# Fitting a nanobody to an acyl dehydratase

How does a small protein grip a surface where oily side chains, exposed backbone and charges of both signs lie side by side? Covering the oily parts can pay, but any polar group buried along the way needs a partner to replace the water it loses. This is the problem a nanobody faces on our target, an acyl dehydratase from Actinoplanes.

The target sequence: MSSVEFPPLIRTIELPDMIAYAGATWDWHRLHYDAGYLSDHGLDRPVVDGQVFGAYLAIALRGWFGPAAVITDLSFRFRSLVFAGETIRCLGEPRRLDATTAEMDLRVEVADDGRLAVAPASATVRLP

The starting nanobody: EVQLVESGGGLVQAGGSLRLSCVASGIPIGNNQMAWYRQPPGNERDWVATIYRTTIEYADSVKGRFTVSRDNAKNTLYLQMNSLEPEDTATYYCWDQDALIWGQGTLVTVSS

Predicted starting complex, target first:
């Protein structure tokens, strides 16, 4: 299926975004914000919470298919750490696309070096 | 009221150029992911290009011929279309990924 292209969702994840996520989920692991803790563990930037990539994939799907579309299934596997300040690209290709249903293969790449933050990932979307 | 209004479409001969504008009102677009789409006659709406901050990506069919830019002071997104081909004939739409709103479209017709 070479004719349907979806734009990547592009996001630069900054520390304020990560703090908002921690507040919304009440997940305050020190890896996500604490400079001293990071230094003790050999890291120089806060680590993005891997669960947030589900939210970014959902945002991408809503942008591709519109606000009336319903995500009925979303799964993903985290592969690589992403750090504060990095830019991600959420990518999708249709495995099946008809008038009522989209089945999508998904991934999340880090734009700077092309490494995979999330792969594999998939979703099923019911189209209105 | 939030609106996206496209302009600049028209009739152009193959090989020619057009510049489309999308003026946004009621919402600042400078930090939003914006896109151009096009709908050829009788066909589905196809993605053309997207911009987020300084990152720009293009669909394969338009790479090297089309250029996206944004003027945040004018709250305006642009699409410069060069080396136009009859296959580029379509209604061109501006899309705001964050606000989930479409413009009304501007028709581009490329004659051979």
């Amino acid at each position: 299926m070479s004719s349907v292209e979806f734009p990547p969702l592009i996001r630069t994840i900054e520390l304020p975004d990560m703090i908002a996520y921690a507040g919304a989920t009440w997940d305050w692991h020190r890896l996500h914000y604490d400079a001293g803790y990071l230094s003790d563990h050999g890291l120089d930037r806060p680590v993005v919470d891997g669960q947030v990539f589900g939210a970014y994939l959902a945002i991408a799907l809503r942008g591709w298919f519109g606000p009336a579309a319903v995500i009925t299934d979303l799964s993903f596997r985290f592969r690589s750490l992403v750090f504060a300040g990095e830019t991600i690209r959420c990518l999708g290709e249709p495995r099946r696309l008809d008038a009522t249903t989209a089945e999508m293969d998904l991934r999340v790449e880090v734009a700077d070096d092309g490494r995979l933050a999330v792969a594999p990932a998939s979703a099923t979307v019911r189209l209105p | 009221e939030v609106q996206l209004v496209e302009s600049g479409g028209g009739l152009v001969q193959a090989g020619g150029s057009l510049r489309l504008s999308c003026v946004a009102s009621g919402i600042p677009i400078g930090n939003n992911q914006m896109a151009w789409y096009r709908q050829p006659p009788g066909n589905e709406r196809d993605w053309v290009a997207t911009i987020y901050r300084t990152t720009i990506e293009y669909a394969d069919s338009v790479k090297g011929r089309f250029t996206v830019s944004r003027d945040n002071a004018k709250n305006t997104l642009y699409l410069q279309m060069n080396s136009l081909e009859p296959e580029d004939t379509a209604t061109y739409y501006c899309w705001d990924q964050d606000a989930l709103i479409w413009g009304q479209g501007t028709l581009v017709t490329v004659s051979s």

All structures and binding effects here come from computation, and none has been measured. Numbering runs sequentially along each chain, without an antibody numbering scheme. Each round alters the current lead, the best design so far.

## Round 1: Y to L at position 52, E to A at 57, Q to W at 97, D to E at 98

In CDR2, the binder's Y52 lies against the target's I10 and R11, while its E57 touches P8 and I10 and forms a salt bridge with R89. In CDR3, Q97 meets the target's L9 and hydrogen-bonds to the I59 backbone, and D98 pairs with R11. Do these four mutations make a better or a worse binder?

A far worse one, by prediction, with no reliable placement on the target. With so many contacts disturbed together, we cannot single out a cause.

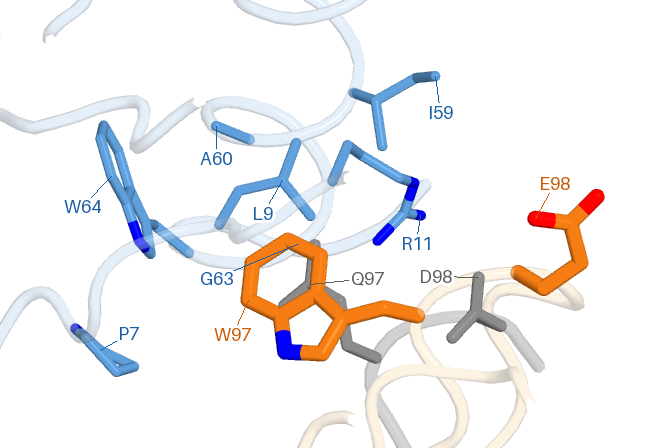
Q to W at position 97 and D to E at 98 near the target's L9, R11 and I59, with old side chains gray, new ones orange and target residues blue. Dashes in these pictures mark polar contacts in a single prediction; the description keeps to bonds found in a majority of the models.

## Round 2: E to P at position 57

The binder's E57 reaches the target's P8, I10 and R89. Does proline there give the target a stronger partner?

No, a much weaker one is predicted, and no convincing complex emerges. Proline removes the charge, but it also restricts the backbone and lacks an amide hydrogen, so it may distort CDR2.

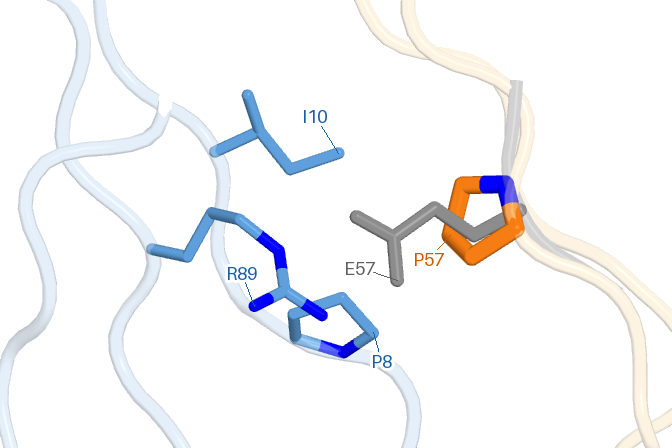
E to P at position 57, laid onto the earlier pose beside the target's P8, I10 and R89.

## Round 3: Y to N at position 52, R to G at 53

The binder's Y52 covers the target's I10 and R11, and its R53 forms a salt bridge with E14. What happens to binding with asparagine and glycine in their places?

Predicted binding falls sharply, and the pose becomes uncertain. A broad ring and a charge pair disappear together, and either loss could be responsible.

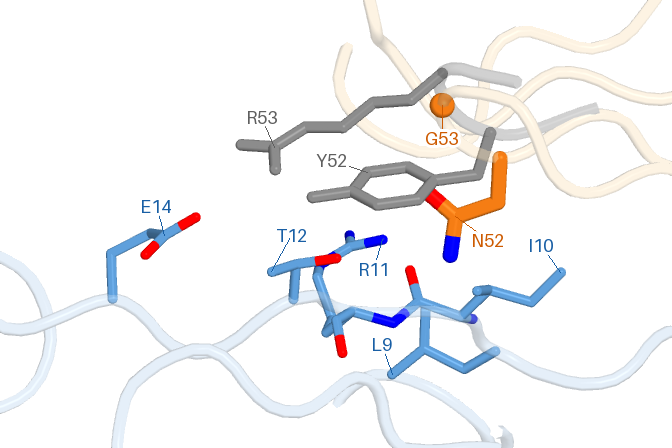
Y to N at position 52 and R to G at 53, overlaid on the earlier pose near the target's I10, R11 and E14.

## Round 4: E to D at position 57

Aspartate is one carbon shorter than the binder's E57, which spans the target's P8, I10 and R89. Is the binder better or worse for it?

Neither; it is predicted to stay comparable. D57 keeps the target's P8 and the R89 salt bridge but lets go of I10. Elsewhere, the binder's W95 leaves the target's G63, and its Q97 loses the hydrogen bond to I59. The shorter acid seems to serve about as well, though it is not carried forward.

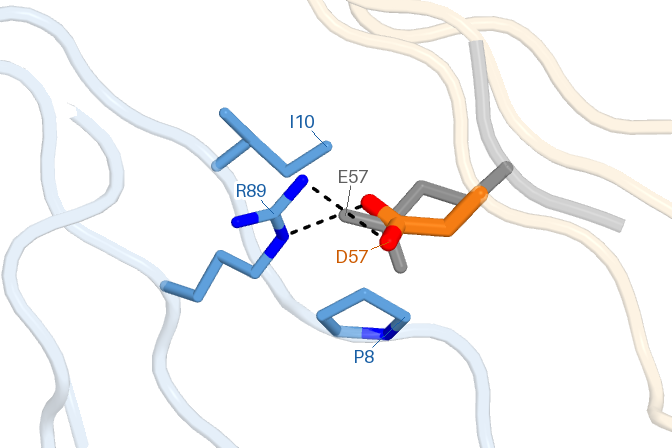
E to D at position 57 beside the target's P8, I10 and R89.

## Round 5: Q to Y at position 97

The binder's Q97 rests on the target's L9 and bonds to the backbone of I59. Would tyrosine give the target a stronger partner?

No, the prediction is a far weaker one, without a dependable pose. Perhaps a rigid ring tipped with a hydroxyl cannot find that hydroxyl a partner in these largely nonpolar surroundings.

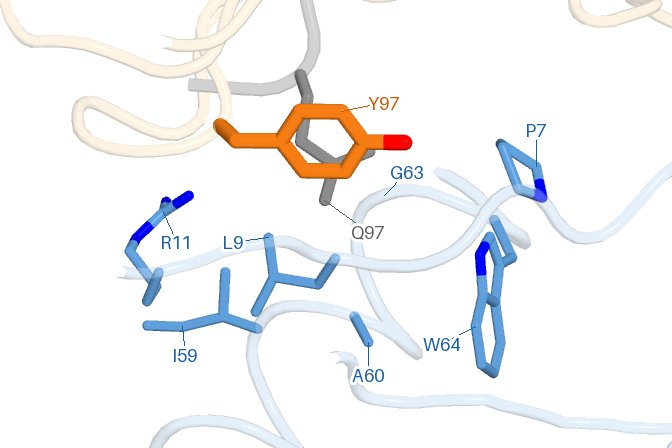
Q to Y at position 97 among the target's L9, I59, G63 and W64.

## Round 6: Y to W at position 52, D to L at 98

The binder's Y52 and D98 both meet the target's R11, one by packing and the other by charge. What happens to binding with tryptophan and leucine there?

Computed binding drops steeply, and no trustworthy arrangement remains. The larger ring may fit badly, and leucine cannot form a salt bridge, but this round cannot separate the two effects.

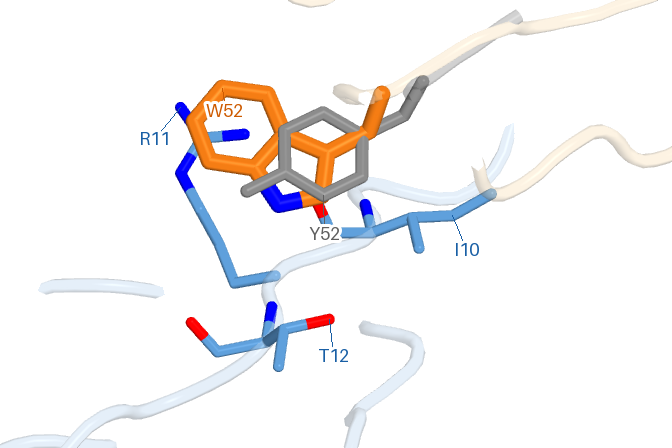
Y to W at position 52 beside the target's I10, R11 and T12.

## Round 7: Q to D at position 33

In CDR1, the binder's Q33 hydrogen-bonds to the target's R11 and the backbone of P8 and I10, and touches L9. Does aspartate make a better or a worse binder?

A much worse one is predicted, with its position on the target unresolved. Glutamine both donates and accepts hydrogen bonds. Aspartate is shorter and normally only accepts, so it probably cannot sustain this network, even with an arginine nearby.

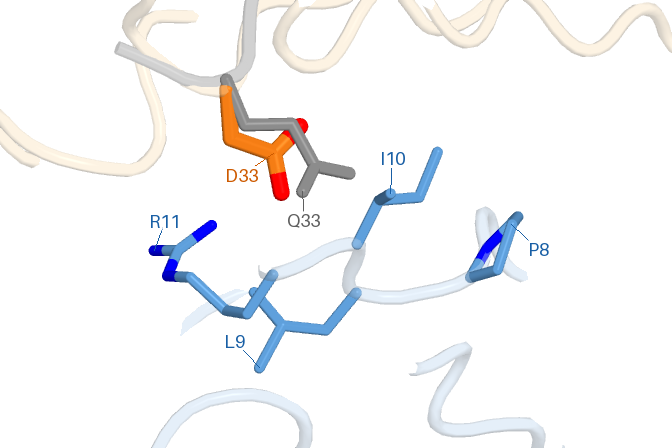
Q to D at position 33, placed on the earlier pose along the target's P8, L9, I10 and R11.

## Round 8: I to F at position 29

The binder's I29, in CDR1, has no lasting contact with the target. Can phenylalanine there give the target a stronger partner?

Yes, a stronger partner is predicted, and this becomes the current lead. F29 makes no steady contact either, so the contacts do not explain the gain. The ring might help support the loop from within the nanobody.

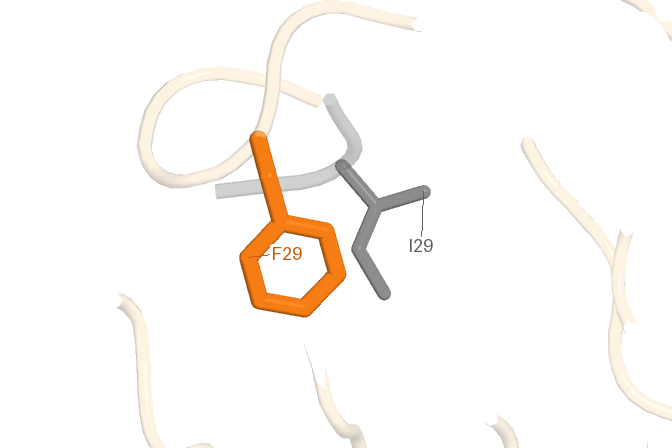
I to F at position 29, with no target residue close enough to be drawn.

## Round 9: Y to R at position 52, R to K at 53, Q to L at 97, L to D at 100

In the current lead, Y52 packs on the target's I10 and R11 and also hydrogen-bonds to the T12 backbone. The binder's R53 pairs with the target's E14, its Q97 meets L9 and I59, and its L100 grazes R62, G63 and P67. What happens to binding when all four change?

It is predicted to decrease greatly, leaving no credible pose. Placing an arginine beside the target's R11 could cause repulsion, though the other three mutations may matter as much.

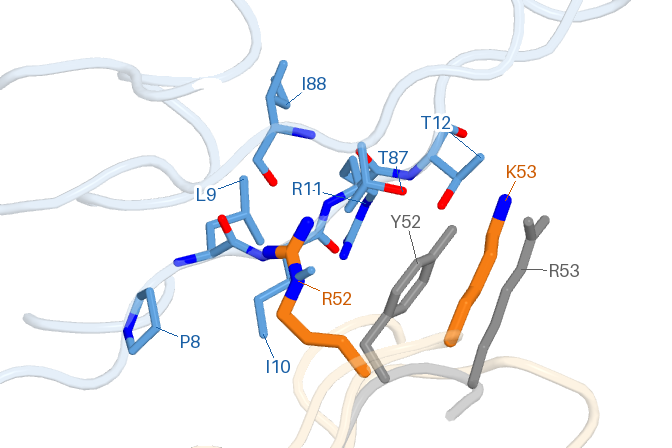
Y to R at position 52 and R to K at 53, overlaid on the earlier pose near the target's I10, R11 and T12.

## Round 10: D to W at position 98

The binder's D98 forms a salt bridge with the target's R11. Tryptophan can stack against arginine, so is this binder better or worse?

Far worse, the prediction says, and it has no settled placement. With only one mutation involved, we can infer that a bulky neutral ring is a poor substitute for the small acid here.

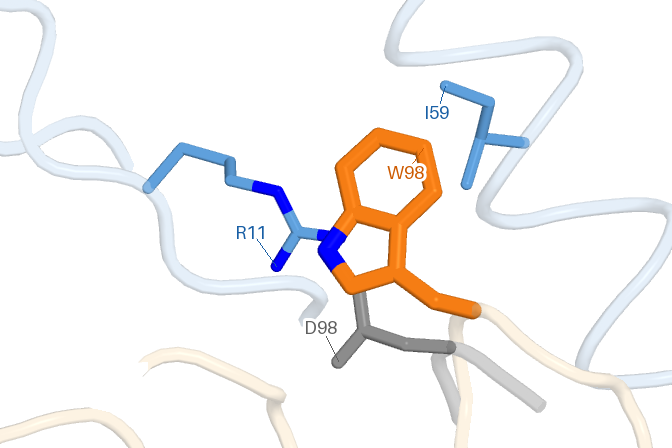
D to W at position 98 near the target's R11 and I59.

## Round 11: R to L at position 53, A to Y at 59, W to H at 95, L to G at 100

The binder's R53 pairs with the target's E14 and its W95 rests on G63. Its A59 only brushes the target's E5, as its L100 does R62, G63 and P67. Does this set give the target a stronger partner?

No, a far weaker one is expected. The binder's Y59 now packs on the target's E5 and its H95 bonds to the G63 backbone, while its G100 makes only glancing contact. However, L53 holds nothing, and Q97 loses its bond to the target's I59. The lost salt bridge and smaller side chains may together outweigh the additions.

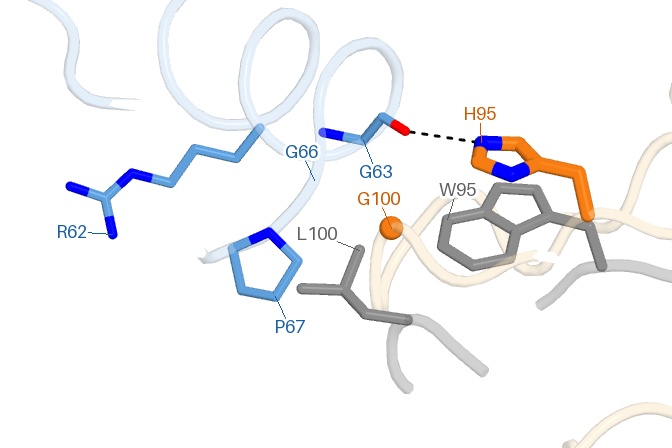
L to G at position 100 and W to H at 95 near the target's R62, G63 and P67.

## Round 12: Y to F at position 52, E to D at 57

The binder's Y52 covers the target's I10 and R11 and bonds to T12, while its E57 meets P8, I10 and R89. What happens to binding when each is trimmed slightly?

Predicted binding decreases. F52 packs on the target's I10, R11 and T12 but makes no hydrogen bond. D57 keeps its salt bridge, and the two CDR3 contacts lost in round 4 go again. Since D57 alone was neutral on the earlier lead, the missing tyrosine hydroxyl is the likelier cause.

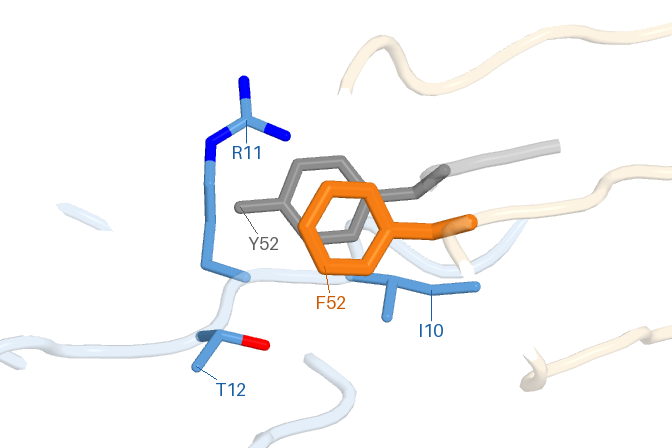
Y to F at position 52 beside the target's I10, R11 and T12.

## Round 13: Y to D at position 52, L to I at 100

The binder's Y52 sits along the target's I10, R11 and T12, whereas its L100 skims R62, G63 and P67. Do aspartate and isoleucine make it better or worse?

Much worse, by prediction, with no clear docking. An acid might attract the target's R11, but it probably cannot replace the ring's surface and reach. The second mutation may also contribute.

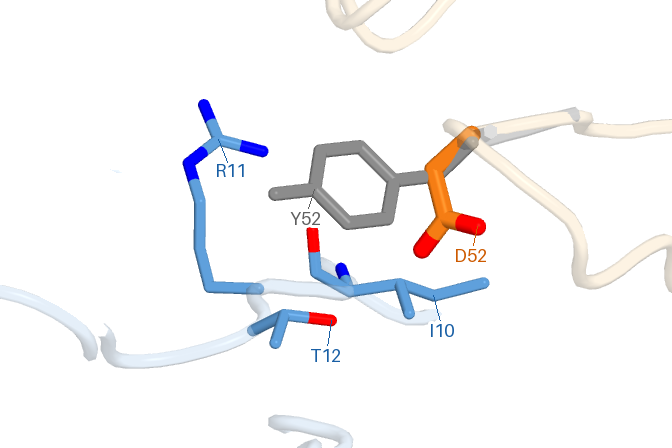
Y to D at position 52, laid onto the earlier pose by the target's I10, R11 and T12.

## Round 14: Y to N at position 52, E to R at 57

The binder's Y52 and E57 share the target's I10, and E57 also pairs with R89. Would asparagine and arginine give the target a stronger partner?

No, a far weaker one is computed, lacking a believable pose. The ring is gone and a positive charge would face the target's R89; both are plausible penalties.

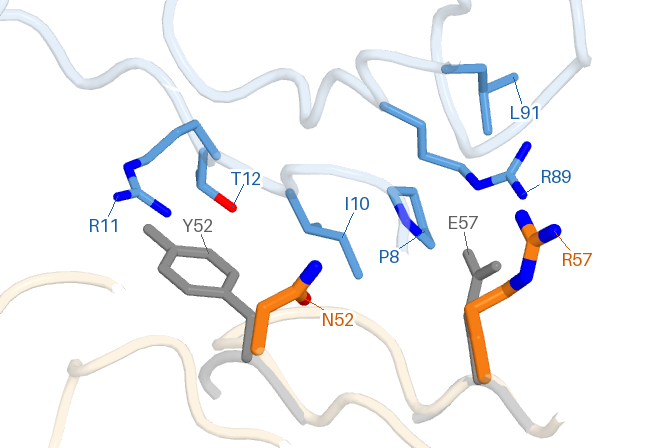
E to R at position 57 and Y to N at 52, overlaid on the earlier pose near the target's I10, R11 and R89.

## Round 15: T to I at position 55, Q to F at 97

The binder's T55 touches the target's I10, and its Q97 meets L9 and bonds to the I59 backbone. What happens to binding when both become nonpolar?

Binding is predicted to increase, and both mutations join the current lead. I55 stays on the target's I10, F97 settles against P7, G63 and W64, and the binder's W95 gains a hydrogen bond to the G63 backbone. Phenylalanine may suit this oily patch because, unlike the tyrosine of round 5, it brings no hydroxyl to satisfy. Still, the credit belongs to the pair.

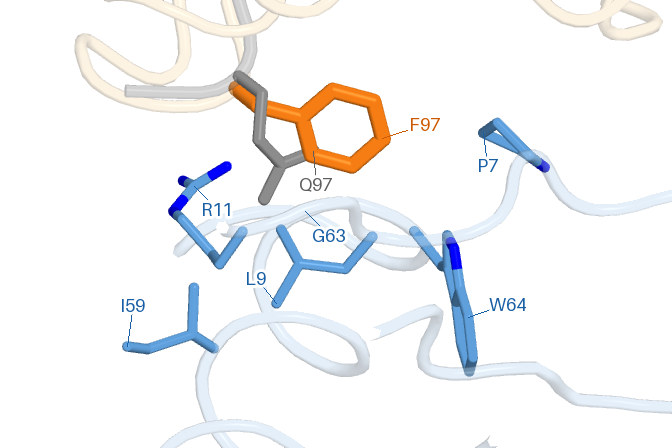
Q to F at position 97 among the target's P7, G63 and W64.

## Round 16: T to A at position 50, F to W at 97, D to N at 98, L to F at 100

The binder's T50 touches the target's P7, its F97 lies on P7, G63 and W64, its D98 pairs with R11, and its L100 now rests on R62 and P67. Do these mutations make a better or a worse binder?

A far worse one is predicted. W97 reaches the target's L9, A60, G63 and W64, and F100 meets I59 and R62. But A50 loses contact, N98 offers R11 only a hydrogen bond, and the binder's framework W47 leaves the target's F6 and P8. The larger rings may shift the nanobody just as its other holds weaken.

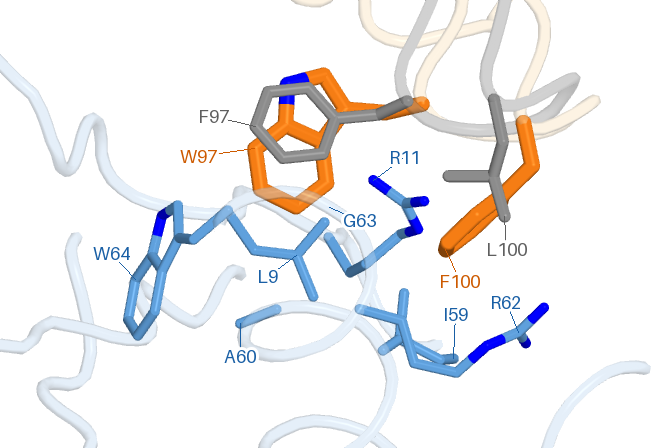
F to W at position 97 and L to F at 100 near the target's L9, I59, R62 and W64.

## Round 17: L to N at position 100

The binder's L100 leans on the target's R62 and P67. Does a polar asparagine give the target a stronger partner?

No, an equivalent one by prediction, so the current lead stands. N100 only grazes the target's P67. Elsewhere contacts are traded: the binder's R53 gains a hydrogen bond to the target's T12, while its W95 loses the one to G63. Leucine's packing here appears dispensable.

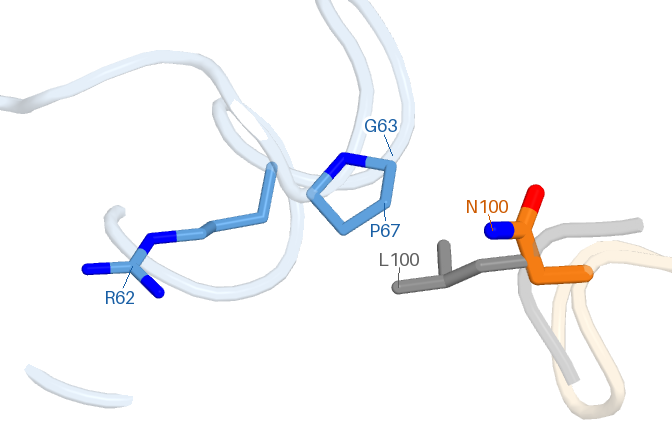
L to N at position 100 near the target's R62, G63 and P67.

## Round 18: G to E at position 30, N to I at 31, N to Q at 32, I to K at 56

None of these binder residues, three in CDR1 and one in CDR2, steadily touches the target. What happens to binding when they change?

Predicted binding stays put, and the mutations are not kept. The replacements also stay clear of the target, with only small contact shifts elsewhere. These side chains probably face away from the interface.

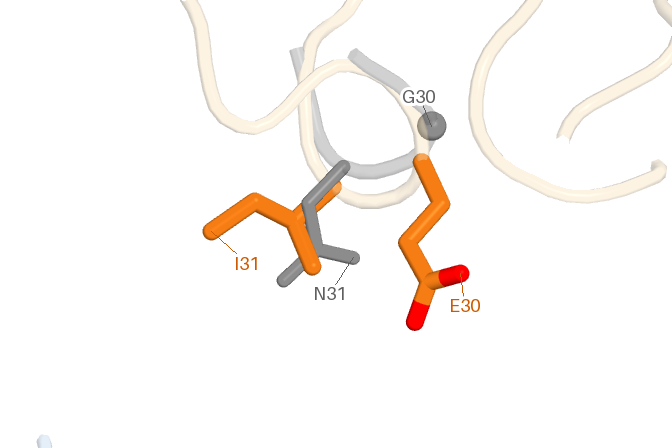
G to E at position 30 and N to I at 31, with no target residue near enough to show.

## Round 19: I to Y at position 55, I to T at 56, E to G at 57, L to N at 100

The binder's I55 touches the target's I10, and its I56 has no steady contact. Its E57 meets the target's P8 and I10 and pairs with R89, while its L100 rests on R62 and P67. Is the result a better or a worse binder?

A better one is predicted, and it becomes the current lead. Y55 spreads across the target's I10, T87, A111 and D112, hydrogen-bonding to T87 and D112. The backbone of T56 bonds to the target's R89, while G57 gives up the salt bridge and N100 barely reaches P67. Since N100 alone was neutral, the gain probably comes from the three CDR2 mutations together, with glycine perhaps letting the loop settle closer.

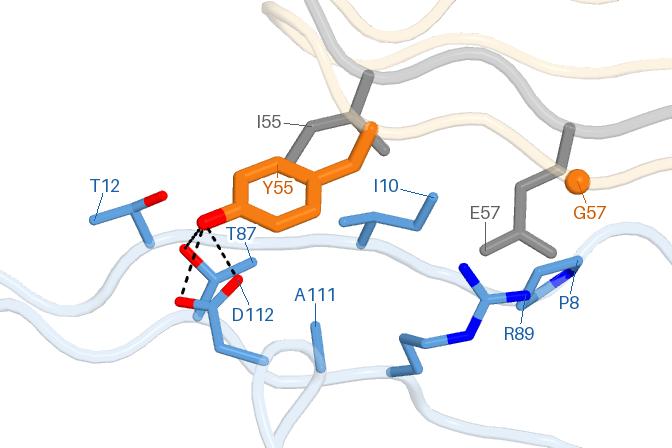
I to Y at position 55 and E to G at 57 near the target's I10, T87, R89 and D112.

## The best design

The round 19 design is the best overall, predicted to bind far better than the start and with a confidently modelled interface. It carries I to F at position 29, T to Y at 55, I to T at 56, E to G at 57, Q to F at 97 and L to N at 100.

Its sequence: EVQLVESGGGLVQAGGSLRLSCVASGIPFGNNQMAWYRQPPGNERDWVATIYRTYTGYADSVKGRFTVSRDNAKNTLYLQMNSLEPEDTATYYCWDFDANIWGQGTLVTVSS

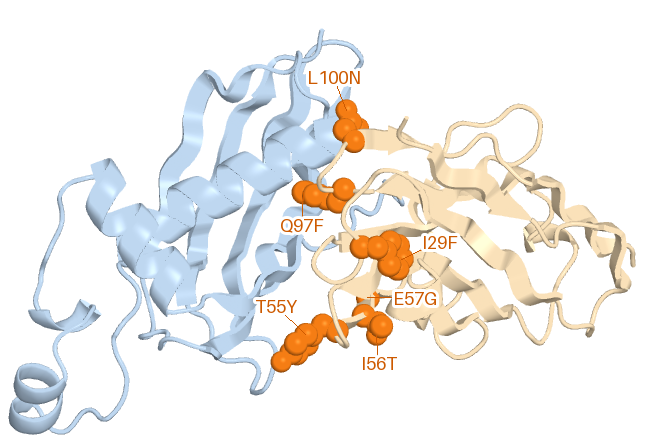
The whole final complex, with the target pale blue, the binder pale orange and side chains that differ from the start as orange spheres.

## What does this target want from a binder?

The predictions favor a close fit along the target's stretch from E5 to E14. On the binder, that means W47 and T50 over the prolines, a glutamine at 33 to bond with exposed backbone, and a tyrosine at 52 for both packing and hydrogen bonding. They also favor opposite charges for the target's R11 and E14, supplied by the binder's D98 and R53. Of these positions, only 33 and 98 were changed alone.

Against the target's helix, the favored design places W95 and a plain phenyl ring at 97, which finally rests on the target's L9, I59 and G63. Its Y55 extends the interface to the target's T87 and D112, and its salt bridge to R89 can be given up when CDR2 makes these new contacts. Binder position 100 tolerates a polar residue, and F29 is favored without steadily touching the target.

The predictions argue against aspartate at binder position 33, proline at 57, tyrosine at 97 and tryptophan at 98. Every variant that replaces the binder's Y52 also fares worse, although each carries other mutations too.